# A minibinder against polyhydroxyalkanoic acid synthase

The starting design is a 65-residue minibinder that lays two helices and their connecting loop against a bacterial target annotated as polyhydroxyalkanoic acid synthase, possibly a single domain of it. All structures here are computed, so every effect on binding is a prediction rather than a measurement.

Target sequence: MPAISIKRRHKLDHKKAKAAAEKIARDLNKRFDLAYKWEGDHIAFERPGLSGSMHVGKTDVRLDVELSFLLFALKGPIEQQINKELDALFGKA

Starting binder sequence: SGEAEAQALRQAFISNRRAAIAALRSGKYKDPKKLRRLYELSVKLGYEFLRKAERKAARERAERQ

Co-folded model of the target and the binder:
């Protein structure tokens, strides 16, 4: 199972939802040095030790993150930061 | 509380440094430069979160005054 798994419902049209997801991906790239790329309706994130994906559905967004052992102590803060960004762009769960 | 969060992060720095040194010395990793870069990321993110926890603790102290 991924270390962090978050699902949020949204009411944005799909194009706006993908734009919001890309804003999050850009912030994650800046904060966590995560390269990202689109693969259809999902964004794949990758760097050594931290990886994940964000699937942008028509009515929800799903984010899964894998953490290496040196990042486990930061799981809580990382998850909190991601939830804050999702709240700002997709609304609170 | 912000103070409790800050203390937990300080302990995480200590344990992560020990784990990184042990992992490097073990020789089990194919690419020790990637392990060192992972440790550097953990320190960078740890300090970012520590600053946030310390600002939260300062706000909590101000609210009690």
């Amino acid at each position: 199972m991924p270390a962090i798994s978050i699902k949020r419902r949204h009411k944005l049209d799909h194009k706006k939802a993908k734009a919001a997801a890309e804003k999050i991906a850009r912030d994650l790239n800046k904060r966590f040095d995560l390269a990202y790329k689109w693969e259809g309706d999902h964004i794949a994130f990758e760097r050594p030790g931290l990886s994940g994906s964000m699937h942008v559905g028509k009515t929800d967004v799903r984010l899964d993150v894998e953490l290496s052992f040196l990042l486990f102590a930061l799981k809580g803060p990382i998850e909190q930061q991601i939830n804050k960004e999702l709240d700002a762009l997709f609304g609170k769960a | 509380s912000g103070e409790a969060e800050a203390q937990a992060l300080r302990q995480a720095f200590i344990s992560n440094r020990r784990a990184a040194i042990a992992a490097l010395r073990s020789g089990k990793y194919k690419d020790p430069k990637k392990l060192r870069r992972l440790y550097e990321l953990s320190v960078k993110l740890g300090y970012e979160f520590l600053r946030k926890a310390e600002r939260k603790a300062a706000r909590e102290r101000a609210e009690r005054q």

The binder's helix 1, its loop and the beginning of helix 2 gather around target Phe69 and Leu70. Helix 2 continues past target Arg47 to a helical face bearing Arg31, Phe32, Pro77, Ile78 and Gln81. Each variant makes substitutions in the working design, meaning the best binder so far, and is compared with it.

## Helix 2 and the target's helical face

True or false: changing phenylalanine 49 to isoleucine has very little effect on binding?

False; predicted binding deteriorates. Binder Phe49, on helix 2, rests against target Pro77 and Ile78, whereas the isoleucine variant cannot be placed reliably on the target. Both side chains are hydrophobic, so size and shape probably matter: a flat aromatic ring can cover a proline in a way a branched chain cannot.

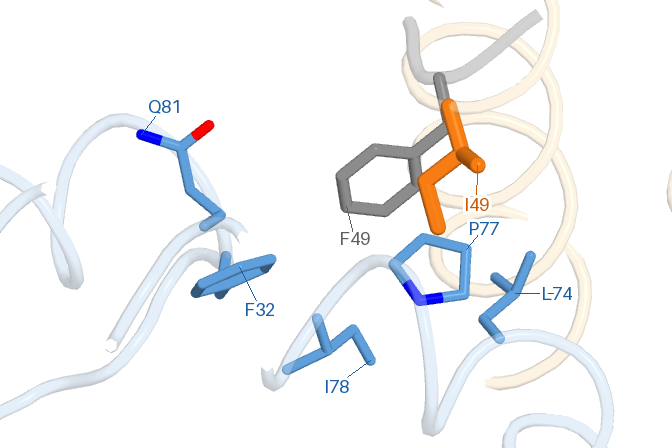
Phenylalanine 49 (gray) to isoleucine (orange), overlaid on the earlier pose, with target residues including Pro77 and Ile78 in blue. Throughout, dashed lines are the polar contacts of just the one model drawn; the text counts only contacts that most of the models share.

Tyrosine 39 to leucine with phenylalanine 49 to isoleucine: keep or toss, binding-wise?

Toss; modelled binding worsens. Binder Tyr39, also on helix 2, only grazes target Leu70 in the working design, and the variant has no dependable pose. Since the substitution at 49 is unfavorable alone, it could account for the result, leaving the effect of leucine 39 unknown.

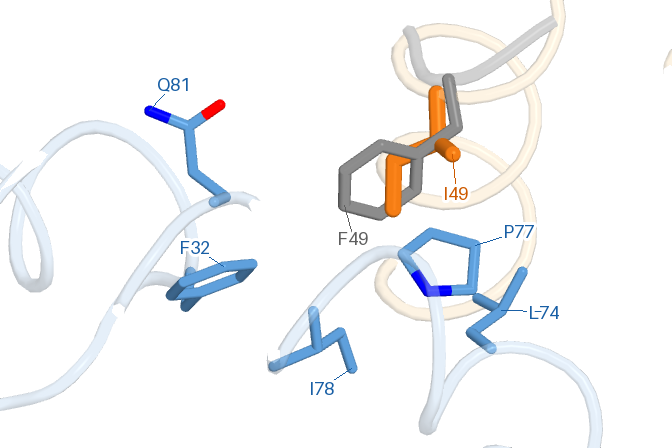
Phenylalanine 49 to isoleucine, overlaid on the earlier pose near target Leu74, Pro77 and Ile78.

Does changing tyrosine 39 to tryptophan and leucine 45 to isoleucine undermine the working design?

No, the variant is predicted to keep pace. Binder Trp39 brushes target Leu70 as lightly as tyrosine does. Midway along helix 2, Ile45 retains leucine's contact with target Phe32 and adds Leu71 and Leu74. Binder Leu9 also meets target Pro77, and binder Phe49 reaches target Gln81. The extra contacts bring no clear advantage, and neither substitution is carried forward.

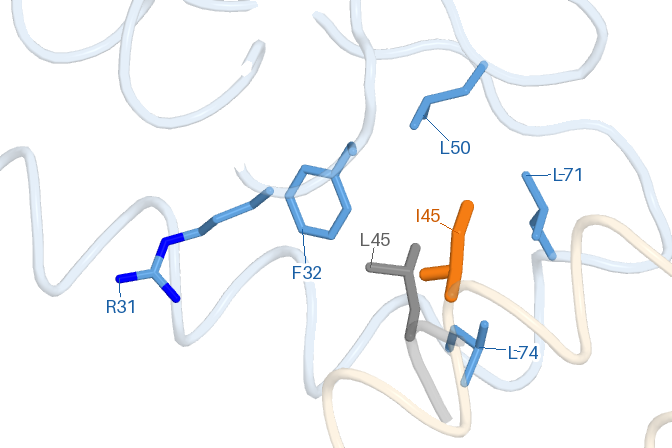
Leucine 45 to isoleucine among target Phe32, Leu71 and Leu74.

Does binding survive lysine 44 to glutamate together with phenylalanine 49 to valine intact?

No, it is expected to weaken. Binder Lys44 only skims target Arg31, and although glutamate could in principle attract that arginine, no trustworthy arrangement emerges for the variant. Valine is plausibly too small to replace the ring against target Pro77 and Ile78, but the two substitutions cannot be judged separately.

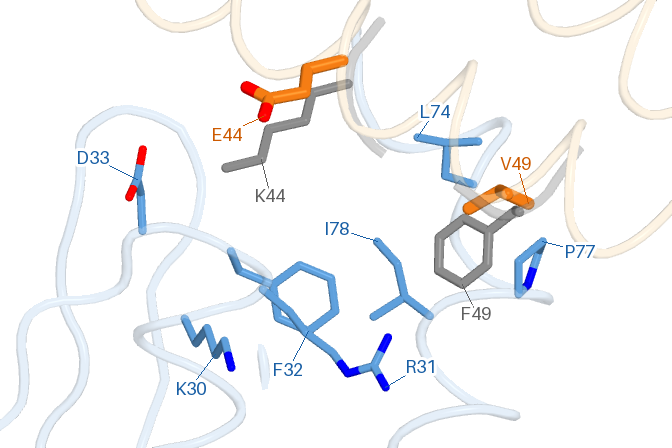
Lysine 44 to glutamate and phenylalanine 49 to valine, overlaid on the earlier pose near target Arg31, Pro77 and Ile78.

## Around target Phe69 to Leu74

True or false: changing asparagine 16 to serine makes little difference to binding?

False; computed binding declines. On helix 1, binder Asn16 lies against target Leu70 and hydrogen-bonds to its backbone. With serine, the binder's placement becomes uncertain. Serine can also form hydrogen bonds, but it is shorter and may not span the gap.

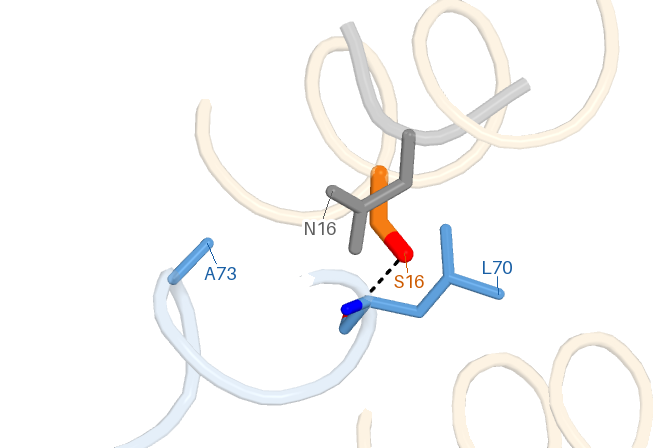
Asparagine 16 to serine beside target Leu70 and Ala73.

Tyrosine 29 to lysine: keep or toss?

Either; predicted binding is about the same. Binder Tyr29 leans on target Phe69 from the loop, while lysine finds no lasting partner. The contact seems dispensable, perhaps because other binder residues also flank that ring. The working design retains tyrosine.

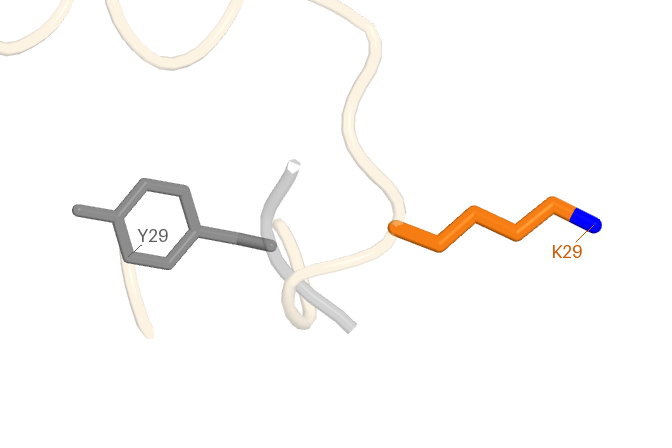
Tyrosine 29 to lysine, with the earlier binder overlaid on the new pose and no target residue near enough to draw.

Does changing alanine 12 to isoleucine undermine the existing fit?

No, it builds on it, with a large predicted gain. Binder Ala12, on helix 1, hardly reaches target Ala73, whereas isoleucine settles against both Ala73 and Leu74. The larger hydrophobic side chain probably buries surface that a methyl group leaves exposed. Binder Leu38 also gains contact with target Phe69, and binder Tyr39 closes on target Leu70. This variant becomes the working design.

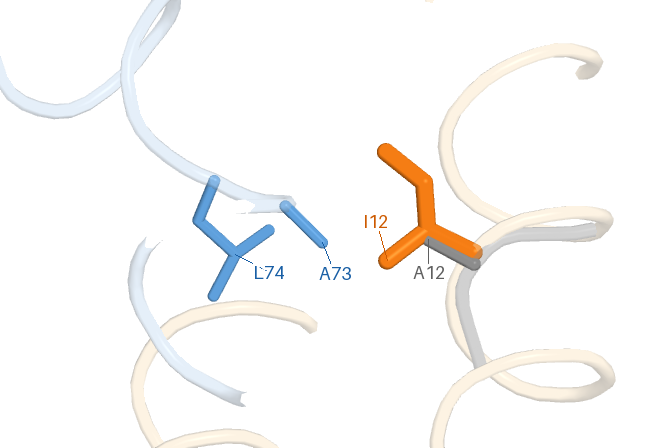
Alanine 12 to isoleucine next to target Ala73 and Leu74.

Does binding survive the substitution of leucine 38 to alanine intact?

Yes, and it improves in the model. On helix 2, binder Leu38 presses against target Gly49 and the stretch from Ser68 to Leu71, an area that alanine merely grazes. Its neighbors engage instead: binder Lys34 meets target Pro48, binder Leu35 meets target Leu70, and binder Arg37 makes a backbone hydrogen bond to target Arg47.

Removing bulk may let this end of the helix seat more comfortably. The predicted gain comes even though binder Tyr39 and Ser42 ease off target Leu70 and binder Glu48 loses its salt bridge to target Arg31. Ala38 joins Ile12 in the working design.

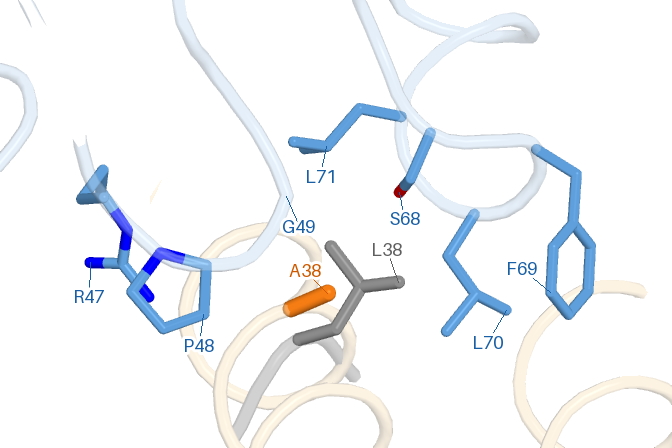
Leucine 38 to alanine amid target Arg47, Gly49, Ser68, Leu70 and Leu71.

## Beside target Phe32 and Leu70

True or false: lysine 44 to leucine plus glutamate 48 to asparagine changes binding very little?

True, according to the prediction. Binder Leu44 rests on target Phe32, where lysine only brushes target Lys30 and Arg31. Binder position 48 stays on the fringe with either side chain. Meanwhile, binder Leu41 trades target Phe32 for Gly49, and binder Asn16 and Leu35 lose their packing against target Leu70. Gains and losses may cancel, and the pair is not adopted.

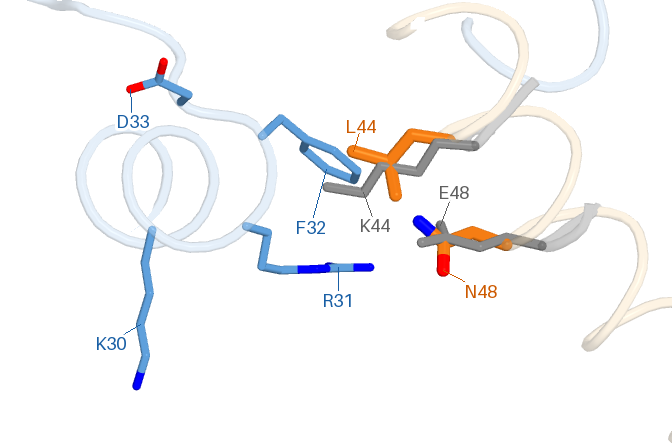
Lysine 44 to leucine and glutamate 48 to asparagine near target Lys30, Arg31 and Phe32.

Tyrosine 39 to valine with leucine 45 to methionine: keep or toss?

Toss; predicted binding worsens sharply. Binder Met45 touches target Phe32 and Ile78 just as leucine does, and binder Val39 sits more firmly on target Leu70 than tyrosine. Binder Ser42 gains packing and a hydrogen bond to that leucine's backbone, and the salt bridge from binder Glu48 to target Arg31 returns.

However, binder Ile12, Asn16 and Leu35 lose their packing against target Leu74, Leu70 and Phe69, respectively. The pair may shift helix 2 at the expense of helix 1, though neither substitution can be blamed alone.

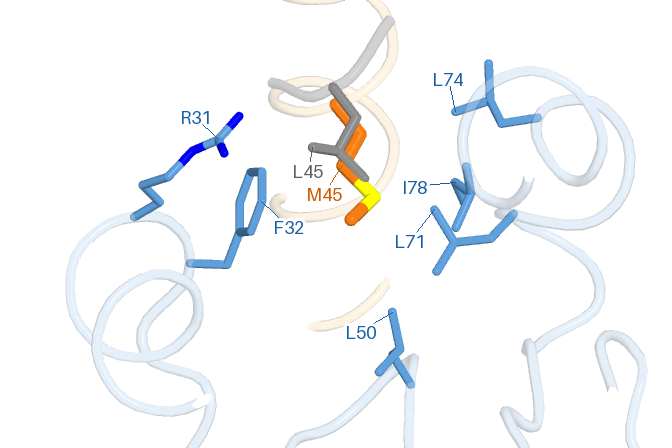
Leucine 45 to methionine among target Phe32, Leu71, Leu74 and Ile78.

Do alanine 20 to tyrosine and glutamate 48 to phenylalanine undermine the working design?

No, they are predicted to build on it. On helix 1, binder Tyr20 keeps alanine's contact with target Leu70. On helix 2, Glu48 scarcely reaches target Arg31, while Phe48 lies against target Phe32 and Gln81. Binder Phe49 also picks up target Gln81 and binder Leu41 picks up target Gly49, although binder Leu35 leaves target Leu70.

An aromatic ring plausibly suits target Phe32 better than a loosely engaged carboxylate, and tyrosine may cover more of target Leu70. The credit belongs to the pair, and both enter the working design.

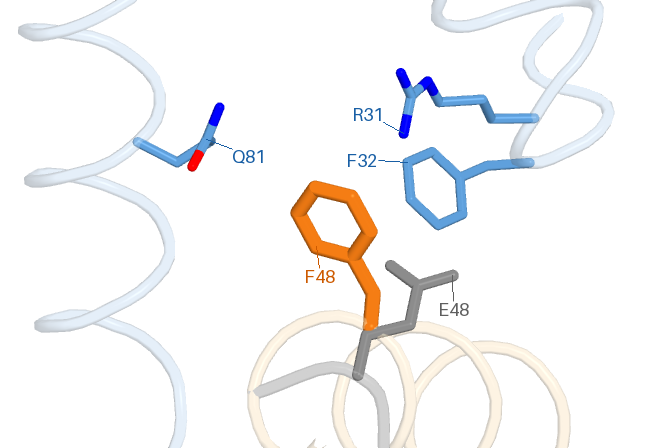
Glutamate 48 to phenylalanine beside target Arg31, Phe32 and Gln81.

## The two ends of the helix 2 interface

Does binding come through phenylalanine 49 to aspartate intact?

No, modelled binding weakens greatly. Binder Phe49 now covers target Pro77, Ile78 and Gln81, and with aspartate no convincing complex is obtained. A short, charged side chain probably both uncovers this largely nonpolar patch and resists giving up its water to sit there.

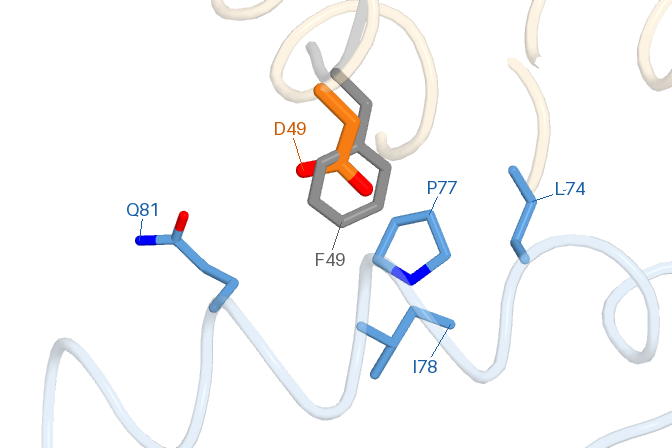
Phenylalanine 49 to aspartate, overlaid on the earlier pose near target Pro77, Ile78 and Gln81.

True or false: changing arginine 37 to tyrosine leaves binding much as it is?

True; the prediction hardly moves. Early in helix 2, either side chain rests on target Pro48, and the backbone hydrogen bond to target Arg47 persists. Tyrosine removes a positive charge near that target arginine without evident benefit, suggesting that the repulsion costs little. Binder Arg37 stays.

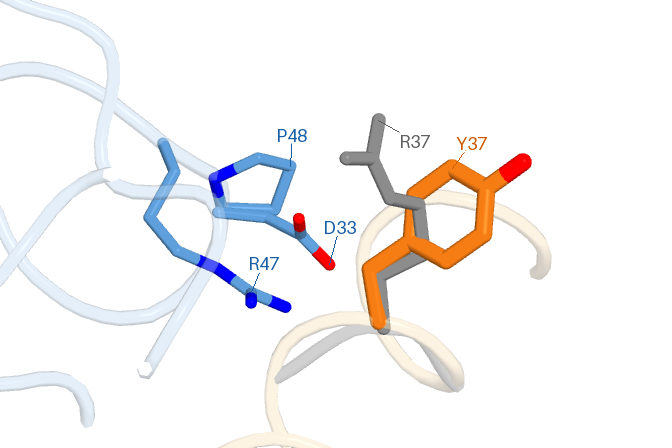
Arginine 37 to tyrosine near target Asp33, Arg47 and Pro48.

Leucine 35 to arginine: keep or toss, as far as binding goes?

Toss; binding is expected to worsen. Both side chains lie against target Phe69 from the start of helix 2, so the contacts alone do not explain the decline. One possibility is that compact, nonpolar leucine suits the site better than a flexible chain with a charged tip.

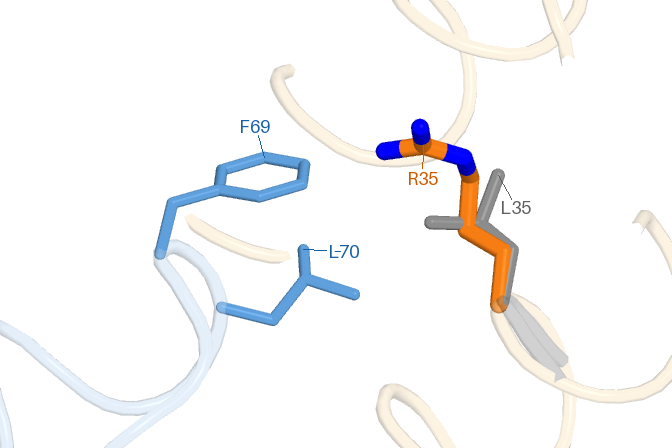
Leucine 35 to arginine beside target Phe69 and Leu70.

Does changing phenylalanine 49 to glutamate undermine the working design's fit?

Yes, predicted binding suffers. Binder Glu49 still reaches target Pro77 but gives up Ile78 and Gln81. Binder Ile12, Leu41 and Phe48 also lose target Leu74, Gly49 and Gln81, respectively. Glutamate's extra methylene may preserve a little more packing than aspartate can, but it appears a poor stand-in for the ring.

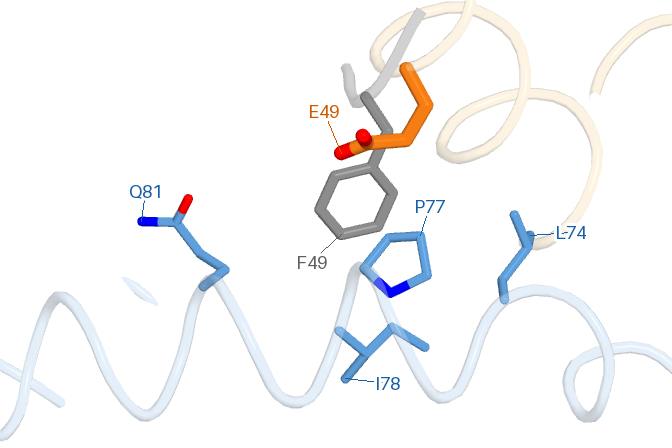
Phenylalanine 49 to glutamate near target Pro77, Ile78 and Gln81.

In the current working design, does binding survive phenylalanine 49 to isoleucine intact?

No, computed binding weakens here too. This time the variant has a defined pose, with binder Ile49 on target Pro77 and Ile78 but short of Gln81. Binder Leu35 regains target Leu70, and binder Lys52 is no longer close to the like charge of target Lys84, yet these changes do not compensate. The ring's breadth again seems to matter.

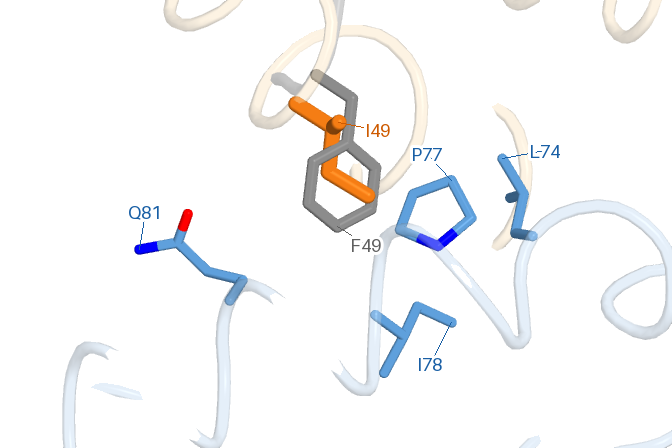
Phenylalanine 49 to isoleucine beside target Leu74, Pro77, Ile78 and Gln81.

## The whole interface

The best design of the series combines alanine 12 to isoleucine, alanine 20 to tyrosine, leucine 38 to alanine and glutamate 48 to phenylalanine. Its predicted binding is far better than that of the start, and its interface is modelled with confidence.

Final binder sequence: SGEAEAQALRQIFISNRRAYIAALRSGKYKDPKKLRRAYELSVKLGYFFLRKAERKAARERAERQ

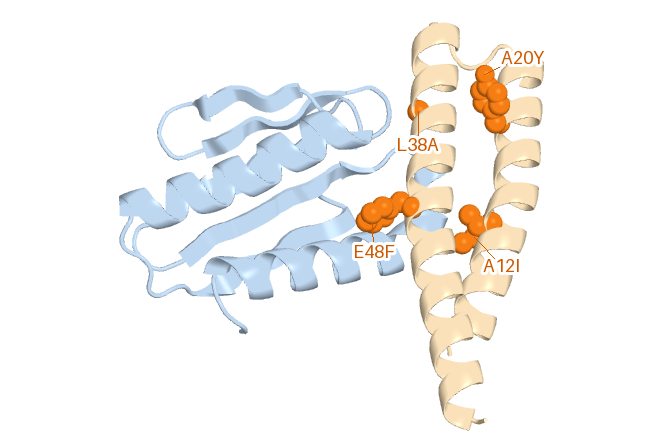
The final complex, with the target pale blue, the binder pale orange and side chains that differ from the start as orange spheres.

On binder helix 1, the predictions favor a substantial hydrophobic side chain such as isoleucine at 12, against target Ala73 and Leu74, and asparagine at 16 to reach the backbone of target Leu70. On helix 2, they favor leucine at 35 against target Phe69, a small residue at 38, and phenylalanine at 49 over target Pro77 and Ile78. Aromatic residues at binder positions 20 and 48 are favored as a pair, while binder Leu41 and Leu45 supply nonpolar packing around target Phe32. Binder positions 29, 37 and 44 appear more tolerant.

The predictions argue against smaller or acidic side chains at binder position 49, serine at 16, arginine at 35, and valine at 39 combined with methionine at 45. Overall, they favor covering the target's nonpolar patches while leaving helix 2 room to settle beside target Arg47 to Gly49.